# Mutating a minibinder against a Mycetocola metallopeptidase

The target is a metallopeptidase from Mycetocola: MDPRLPPWWGTLFDPSDTAQARVEDDVENADYAAGIVTLGSARWRIRTARLTPTKPGGFVSAWRRGEGGITEPFTADPTLAGMIVFIEDREHRGAFIWDTATLTELGILHSSAHPGKRGFRVYPSWCTGLNRQAEATQRRQAAGFVELRA

The starting binder has 83 residues and three helices: QSLSSLSSGEQQKIKAKALKELKKMNKNLEKLIKKFQKASDKEQAKLAKKYYKATDAFMKIHKAHFGEYDDDAGSVLSSLESQ

Predicted structure:
């Protein structure tokens, strides 16, 4: 099992897609647990959110090296279906599964609507006590979130 | 003089000043996004680079006073204000 996939990852997906799953390097970004997974006929960029002790949710890097050595957000890649962000906090486990359109709507990808984000926080459904802006972000992220039942 | 040698009250005053500066920078980031959305494709590339540089400056100040953070400056400021 590839270490960039959490041990519980397969329970989120159809067994026929996970049986032949492959992970390759994300050549543009070698961040923590970064990669590209093939599930069935689709390729997904993967990340694992990093928890911090003082903040709700988790942090995700989503950048590439641009001209002059600067970091830049990703643009839409027609060879990818989207992004999967795994997150685990104690007994809570889940993933954000965001297709390219959702990534664009969230302002993560560079597009005509938003310059894009090189890093962002994710707020799974189990996060409570959020301030107003974090709560609004949580609502926008929620459509793509799948929580693993205990 | 390092921040670790300062009293608790002195550290809070420095953090309050940094938060005020971060709020000003966030308003500029919001203006850059709005300008980006109204711009032509050619101008959008130029404005995106300005936005990335402005977020780098924001991140540097935030890291110095409040620790590591992300590009979502608005969410960060709301979190700091609730403290």
């Amino acid at each position: 099992m590839d270490p960039r996939l959490p041990p519980w990852w397969g329970t989120l997906f159809d067994p026929s897609d996970t049986a032949q799953a492959r992970v390759e390097d994300d050549v543009e970004n070698a961040d923590y647990a970064a990669g590209i997974v093939t599930l069935g006929s689709a390729r997904w960029r993967i990340r694992t959110a990093r928890l911090t002790p003082t903040k709700p949710g988790g942090f995700v890097s989503a950048w590439r090296r641009g001209e002059g050595g600067i970091t830049e957000p990703f643009t839409a890649d027609p060879t990818l279906a989207g992004m999967i962000v795994f997150i685990e906090d104690r007994e809570h486990r889940g993933a954000f599964i965001w297709d390219t359109a959702t990534l664009t709507e969230l302002g993560i990808l560079h597009s005509s609507a938003h310059p894009g984000k090189r890093g962002f926080r994710v707020y799974p459904s189990w996060c409570t006590g959020l301030n107003r802006q974090a709560e609004a972000t949580q609502r926008r992220q929620a459509a793509g979130f799948v929580e693993l039942r205990a | 003089q390092s921040l670790s040698s300062l009293s608790s009250g002195e550290q809070q005053k420095i953090k309050a000043k940094a938060l005020k500066e971060l709020k000003k920078m966030n308003k500029n980031l919001e203006k850059l996004i709005k300008k980006f959305q109204k711009a032509s494709d050619k101008e959008q590339a130029k404005l995106a680079k300005k936005y990335y540089k402005a977020t780098d400056a924001f991140m540097k100040i935030h890291k110095a006073h409040f620790g590591e953070y992300d590009d979502d400056a608005g969410s960060v400021l709301s979190s700091l204000e609730s403290q």

The site centers on the target's loop from His110 to Arg118. Binder residues Phe36, Tyr51 and Tyr52 gather around its Pro115, while the binder's Asp56 and Asp71 pair with its Arg118. Further along, the binder meets target Phe59, Arg121, Asn131 and Gln133.

None of these binders has been made or assayed, so all structures and binding effects are predictions. Each design is compared with the parent sequence, meaning the best binder so far, and mutations always refer to the binder.

## Design 1: D56E and D70L

Asp56, in helix 2, forms a salt bridge with target Arg118. Asp70, in the following loop, rests against target Phe59 and Arg121. Mutating both is predicted to be strongly deleterious, and the binder cannot be placed reliably. A longer acid might misalign the bridge, or leucine might suit the loop poorly, but the two effects cannot be separated.

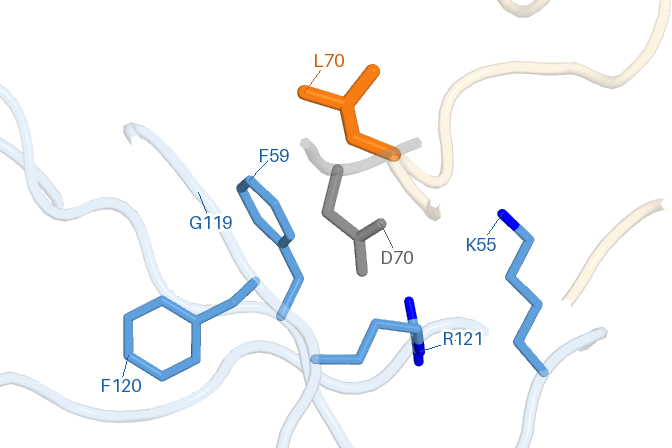
D70L overlaid on the parent's pose near target Phe59 and Arg121, with the old side chain gray, the new one orange and target residues blue. Each close-up shows one of several predicted models, with close polar atoms joined by dashes; only those that persist from model to model count as bonds in the text.

## Design 2: D70S

Here Asp70, the neighbor of target Phe59 and Arg121, changes alone. The mutation is predicted to be neutral, and the parent sequence stays. Ser70 keeps the contact with target Phe59, which binder Tyr69 now shares, so a charge at position 70 appears dispensable.

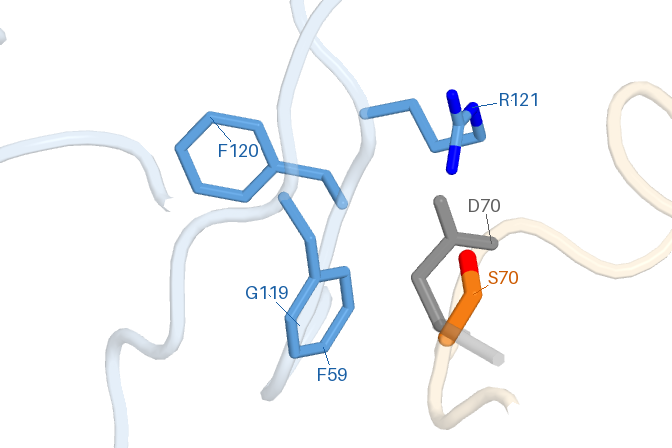
D70S beside target Phe59, Gly119, Phe120 and Arg121.

## Design 3: Q37E and E81S

Gln37, in helix 1, hydrogen-bonds to the backbone of target Ala113, while Glu81, in helix 3, has no stable partner on the target. The predicted effect is negative. Glu37 only grazes target Ser112 and Ala113, and Ser81 stays unengaged. Glutamate lacks glutamine's hydrogen-bond donor, a plausible cause, although E81S may contribute.

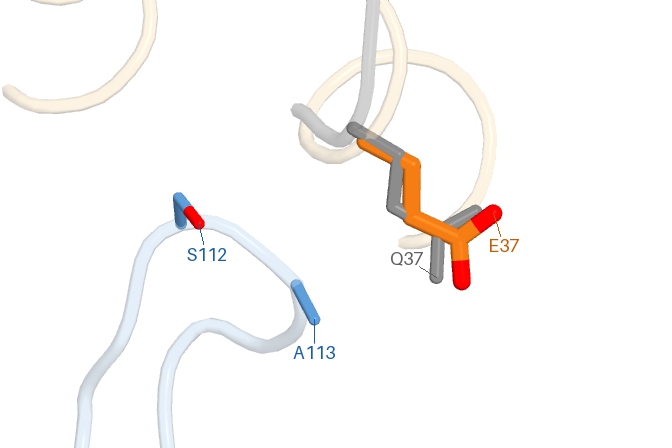
Q37E next to target Ser112 and Ala113.

## Design 4: A48I

Ala48, in helix 2, lies just within reach of target His110 and Pro115. Isoleucine here has a large negative predicted effect, leaving no dependable binding mode. Its branched side chain probably needs more room than the space between helix and target loop allows.

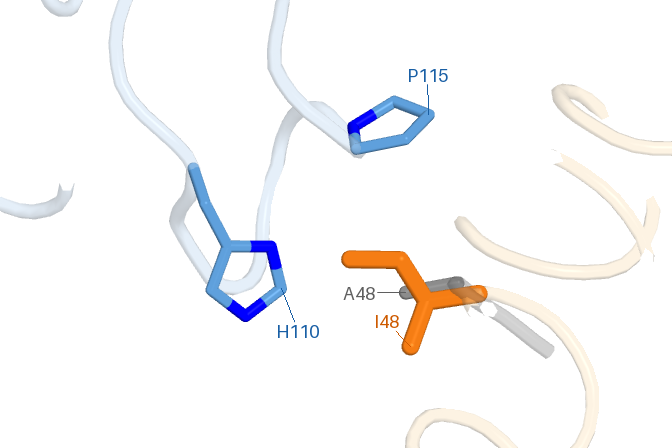
A48I facing target His110 and Pro115.

## Design 5: F36L

Phe36, in helix 1, lies against the whole target stretch from His110 to Pro115. Leucine is predicted to be highly deleterious, and no convincing complex emerges. Hydrophobicity alone seems insufficient: this loop probably needs the broad, flat face of the ring.

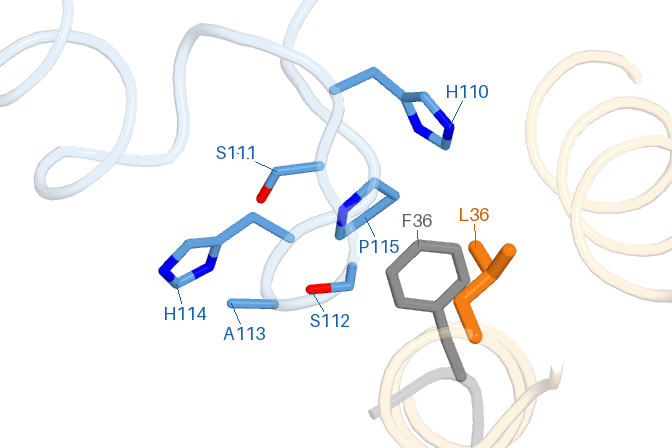
F36L against the target loop from His110 to Pro115.

## Design 6: H62N

His62, in helix 2, brushes target Lys55. With asparagine in its place, the predicted effect is positive, and H62N enters the parent sequence. Asn62 makes no lasting target contact, but binder Glu68 now meets target Lys55, and binder Tyr69 meets target Phe59. The benefit may be indirect, with the smaller residue letting the nearby binder loop settle.

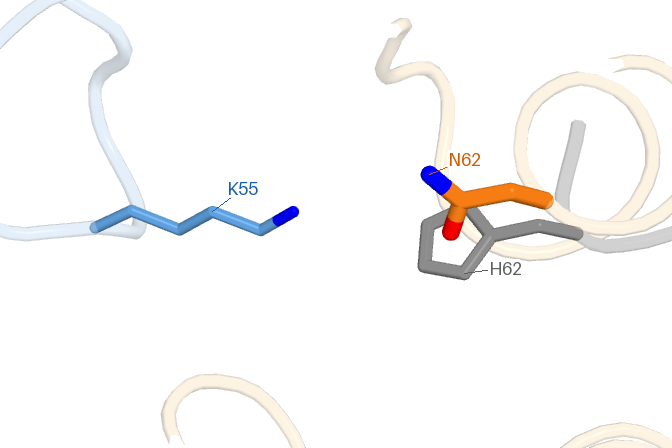
H62N near target Lys55.

## Design 7: K15R and S75E

Lys15, in helix 1, does not engage the target, whereas Ser75, in helix 3, hydrogen-bonds to target Tyr123. The pair is predicted to be beneficial, and both mutations are carried forward. Glu75 lies against target Tyr123 and Thr137 and hydrogen-bonds to both, while Arg15 stays unengaged. Glutamate's longer reach is the likelier explanation, though this design does not isolate it.

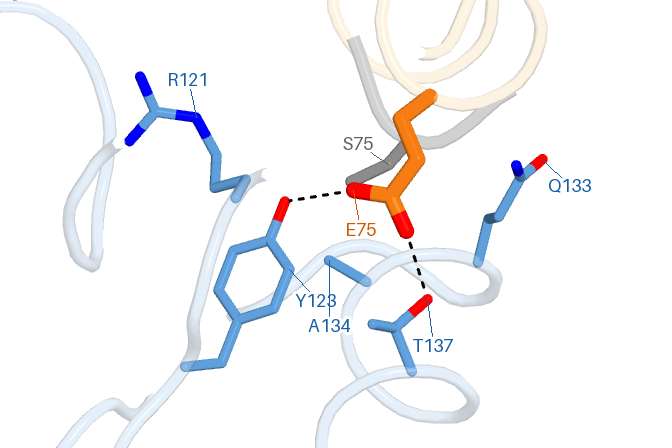
S75E among target Arg121, Tyr123, Gln133 and Thr137.

## Design 8: D71F and E75K

In the binder's loop, Asp71 holds target Arg118 by a salt bridge and a hydrogen bond to its backbone, and touches target Gly119. Glu75 bonds to target Tyr123 and Thr137. Replacing both acids has a strongly negative predicted effect, with no trustworthy placement of the binder. An aromatic ring and a positive charge probably fit this arginine-bearing surface poorly.

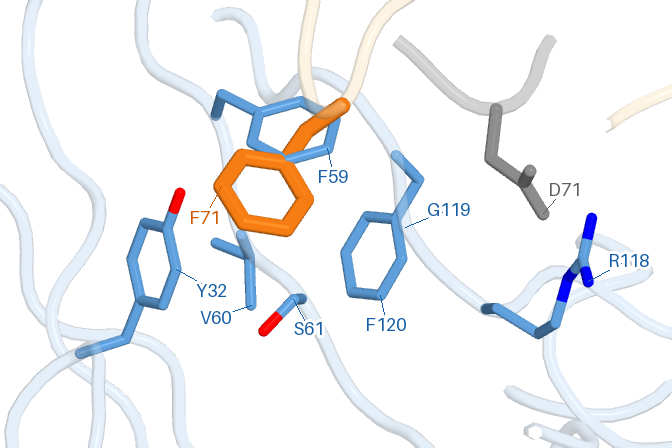
D71F superimposed on the parent's pose, with target Phe59, Arg118, Gly119 and Phe120.

## Design 9: S8E, N26Y and V76Q

Ser8 and Asn26 sit in helix 1 and Val76 in helix 3, all without persistent target contacts. Together the mutations are predicted to be beneficial, and all three join the parent sequence.

Only Gln76 reaches the target, offering Lys55 a hydrogen bond that valine's side chain cannot make. Binder Asp71 trades target Arg118 for salt bridges with target Lys55 and Arg121. Binder Ile33 gains contact with target His114, while binder Tyr69 leaves target Phe59. The rearranged polar network may explain the gain, but the helix 1 mutations could also matter.

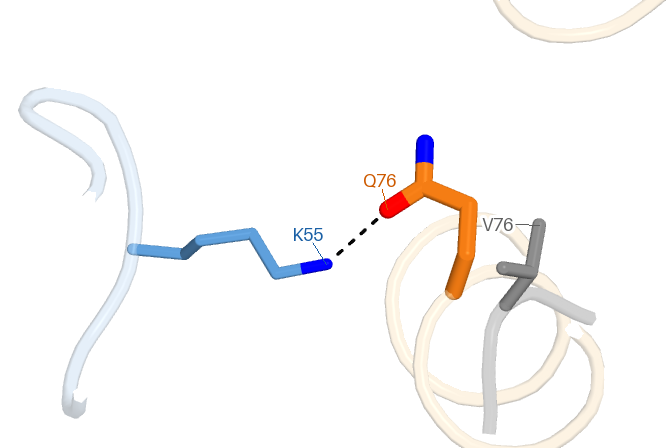
V76Q beside target Lys55.

## Design 10: D72L and E75N

Asp72, in the binder's loop, pairs with target Lys117 and rests on target Phe120. Glu75 now touches target Arg121 and hydrogen-bonds to target Tyr123, Gln133 and Thr137. The predicted effect is large and negative. The binder shifts, Leu72 meets target Gly119, Asn75 finds no regular partner, and binder Asp71 loses both salt bridges. Removing the two acids seems to unsettle the surrounding network.

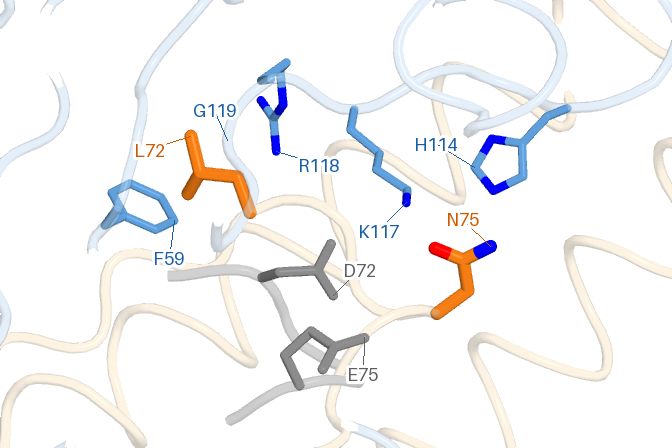
D72L and E75N near target Lys117, Arg118 and Gly119, with the parent overlaid on the new pose.

## Design 11: Q44R and Y52N

Both positions lie in helix 2. Gln44 bonds to the backbone of target Ser112. Tyr52 nestles among target Glu72, Pro73, Pro115 and Arg118, with hydrogen bonds to target His110, Pro115 and Arg118. The combination is predicted to be severely deleterious, and the bound arrangement becomes uncertain. Asparagine probably cannot fill the ring's space, though Arg44 may also interfere.

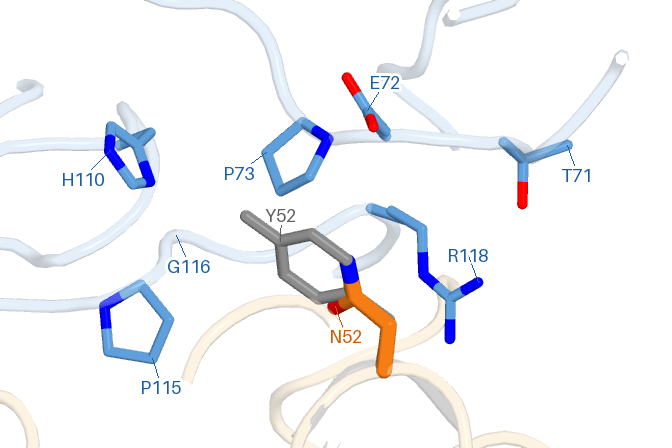
Y52N placed on the parent's pose among target Glu72, Pro73, His110 and Pro115.

## Design 12: D72L

This time Asp72, the partner of target Lys117 and Phe120, changes alone. The predicted effect is strongly negative. Leu72 holds no stable target contact, and binder Asp71 loses its bridges to target Lys55 and Arg121. A new hydrogen bond from binder Thr55 to target Arg118 does not compensate. Asp72 likely both supplies a charge and helps position its neighbor.

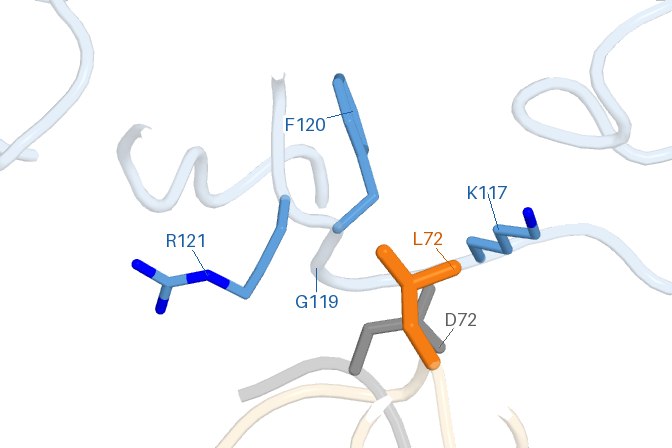
D72L with target Lys117, Gly119, Phe120 and Arg121.

## Design 13: G74P

Gly74, in helix 3, uses its backbone to hydrogen-bond with target Gln133. Proline is predicted to be deleterious. That bond disappears and the binder moves, gaining some contacts but losing others, including the bridge from binder Asp71 to target Lys55. Proline's rigid ring and missing backbone NH could each be responsible.

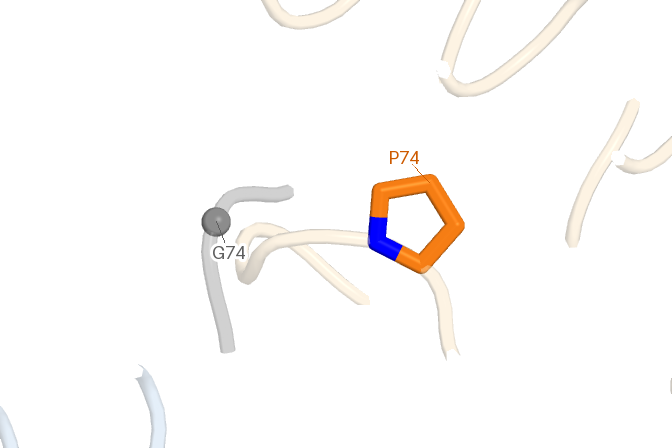
G74P with the parent overlaid on the new pose and no target residue near enough to draw.

## Design 14: Y52R and D71L

Tyr52 fits between target Pro73 and Pro115, and Asp71 bridges target Lys55 and Arg121. Changing both has a large negative predicted effect and yields no reliable complex. Losing either the aromatic packing or the charge pairing could account for it.

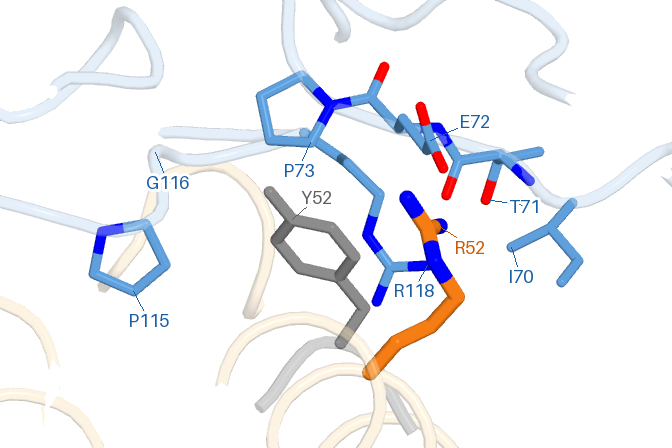
Y52R superimposed on the parent's pose near target Glu72, Pro73, Pro115 and Arg118.

## Design 15: T55A and E75R

Thr55, in helix 2, only skims target Arg118, while Glu75 engages target Arg121, Tyr123, Gln133 and Thr137. This pair is predicted to be highly deleterious. Ala55 keeps the faint contact, but Arg75 retains only a bond to target Thr137, and binder Asp71 loses its salt bridges. Repulsion between Arg75 and target Arg121 is a reasonable suspect, although T55A is not tested alone.

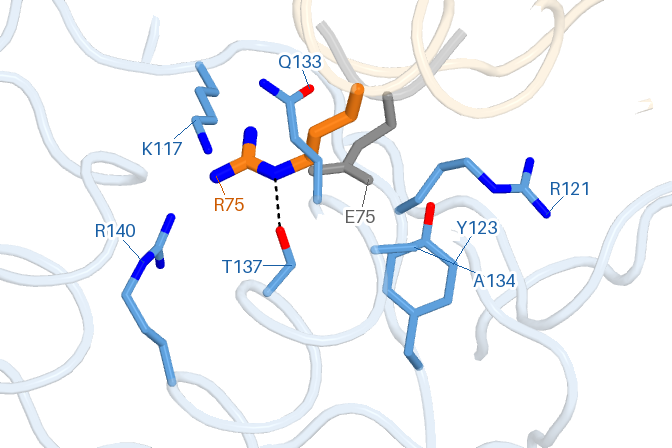
E75R among target Arg121, Tyr123, Thr137 and Arg140.

## Design 16: Q76A

Gln76 hydrogen-bonds to target Lys55. When it is trimmed to alanine, the predicted effect is negative. Ala76 hardly reaches the lysine, and binder Glu75 loses its contact with target Arg121 and its bond to target Gln133. This supports a role for glutamine in design 9, perhaps partly through steadying helix 3.

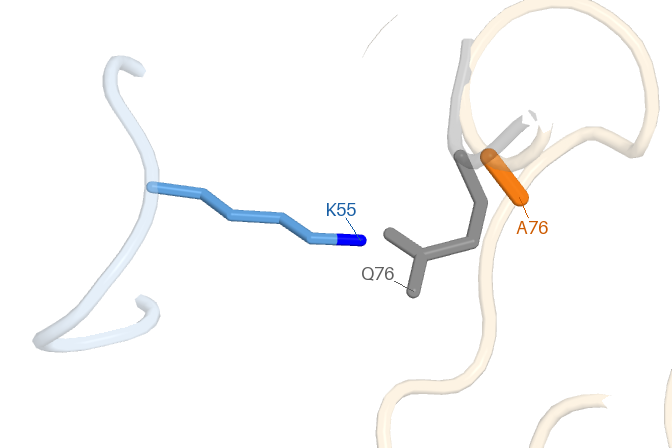
Q76A next to target Lys55.

## Design 17: F36V, D72R and S78A

Phe36 covers the target's His110 to Pro115, and Asp72 pairs with target Lys117. Ser78, in helix 3, bonds to target Asn131 and touches target Gln133. The three mutations are predicted to be strongly deleterious, leaving the binder's position unresolved. Losing the ring and the acid echoes designs 5 and 12, so little can be inferred about S78A.

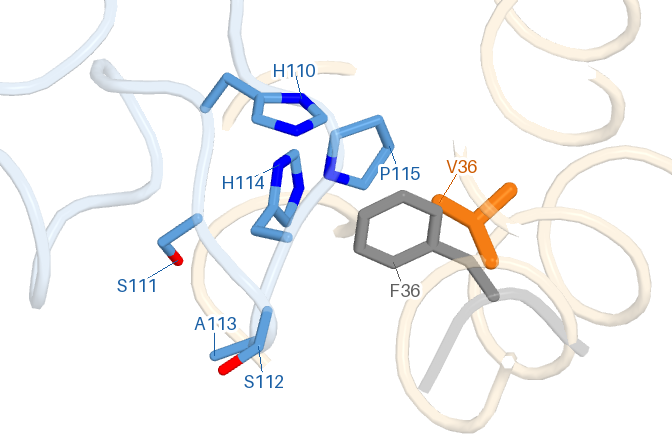
F36V beside the target loop from His110 to Pro115.

## The resulting binder

Design 9 is the best overall, with a large predicted improvement over the start and a confidently modelled interface. It carries S8E, K15R, N26Y, H62N, S75E and V76Q.

Its sequence is: QSLSSLSEGEQQKIRAKALKELKKMYKNLEKLIKKFQKASDKEQAKLAKKYYKATDAFMKINKAHFGEYDDDAGEQLSSLESQ

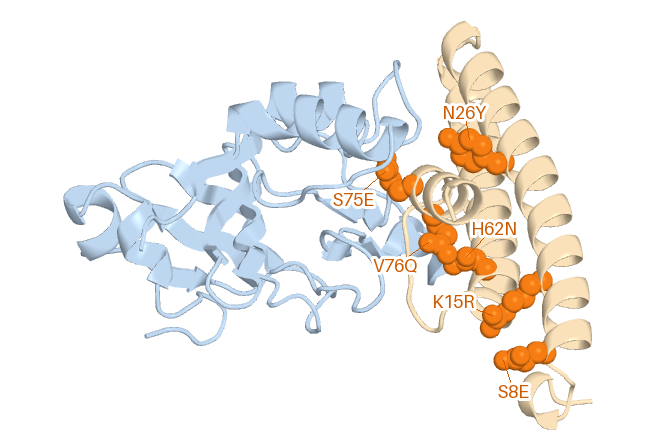
The final complex, with the target pale blue, the binder pale orange and the mutated side chains as orange spheres.

## What this target wants

Around the target's His110 to Pro115 loop, the predictions favor close aromatic packing from binder Phe36 and Tyr52, with a small residue at position 48. Binder Gln37 and Gln44 add hydrogen bonds to the loop's backbone. The evidence is most direct for positions 36 and 48, which are each mutated alone.

Across the target's Lys55, Lys117, Arg118 and Arg121, they favor acidic partners: binder Asp56, Asp71 and, most clearly, Asp72. Position 70 tolerates serine, and asparagine is preferred to histidine at 62. In helix 3, the favored binder residues are Gly74, a Glu75 that reaches target Tyr123, Gln133 and Thr137, and a Gln76 that reaches target Lys55.

The predictions argue against replacing the aromatic rings at 36 and 52, adding bulk at 48, placing proline at 74, or exchanging the acids at 71, 72 and 75 for hydrophobic or positive side chains.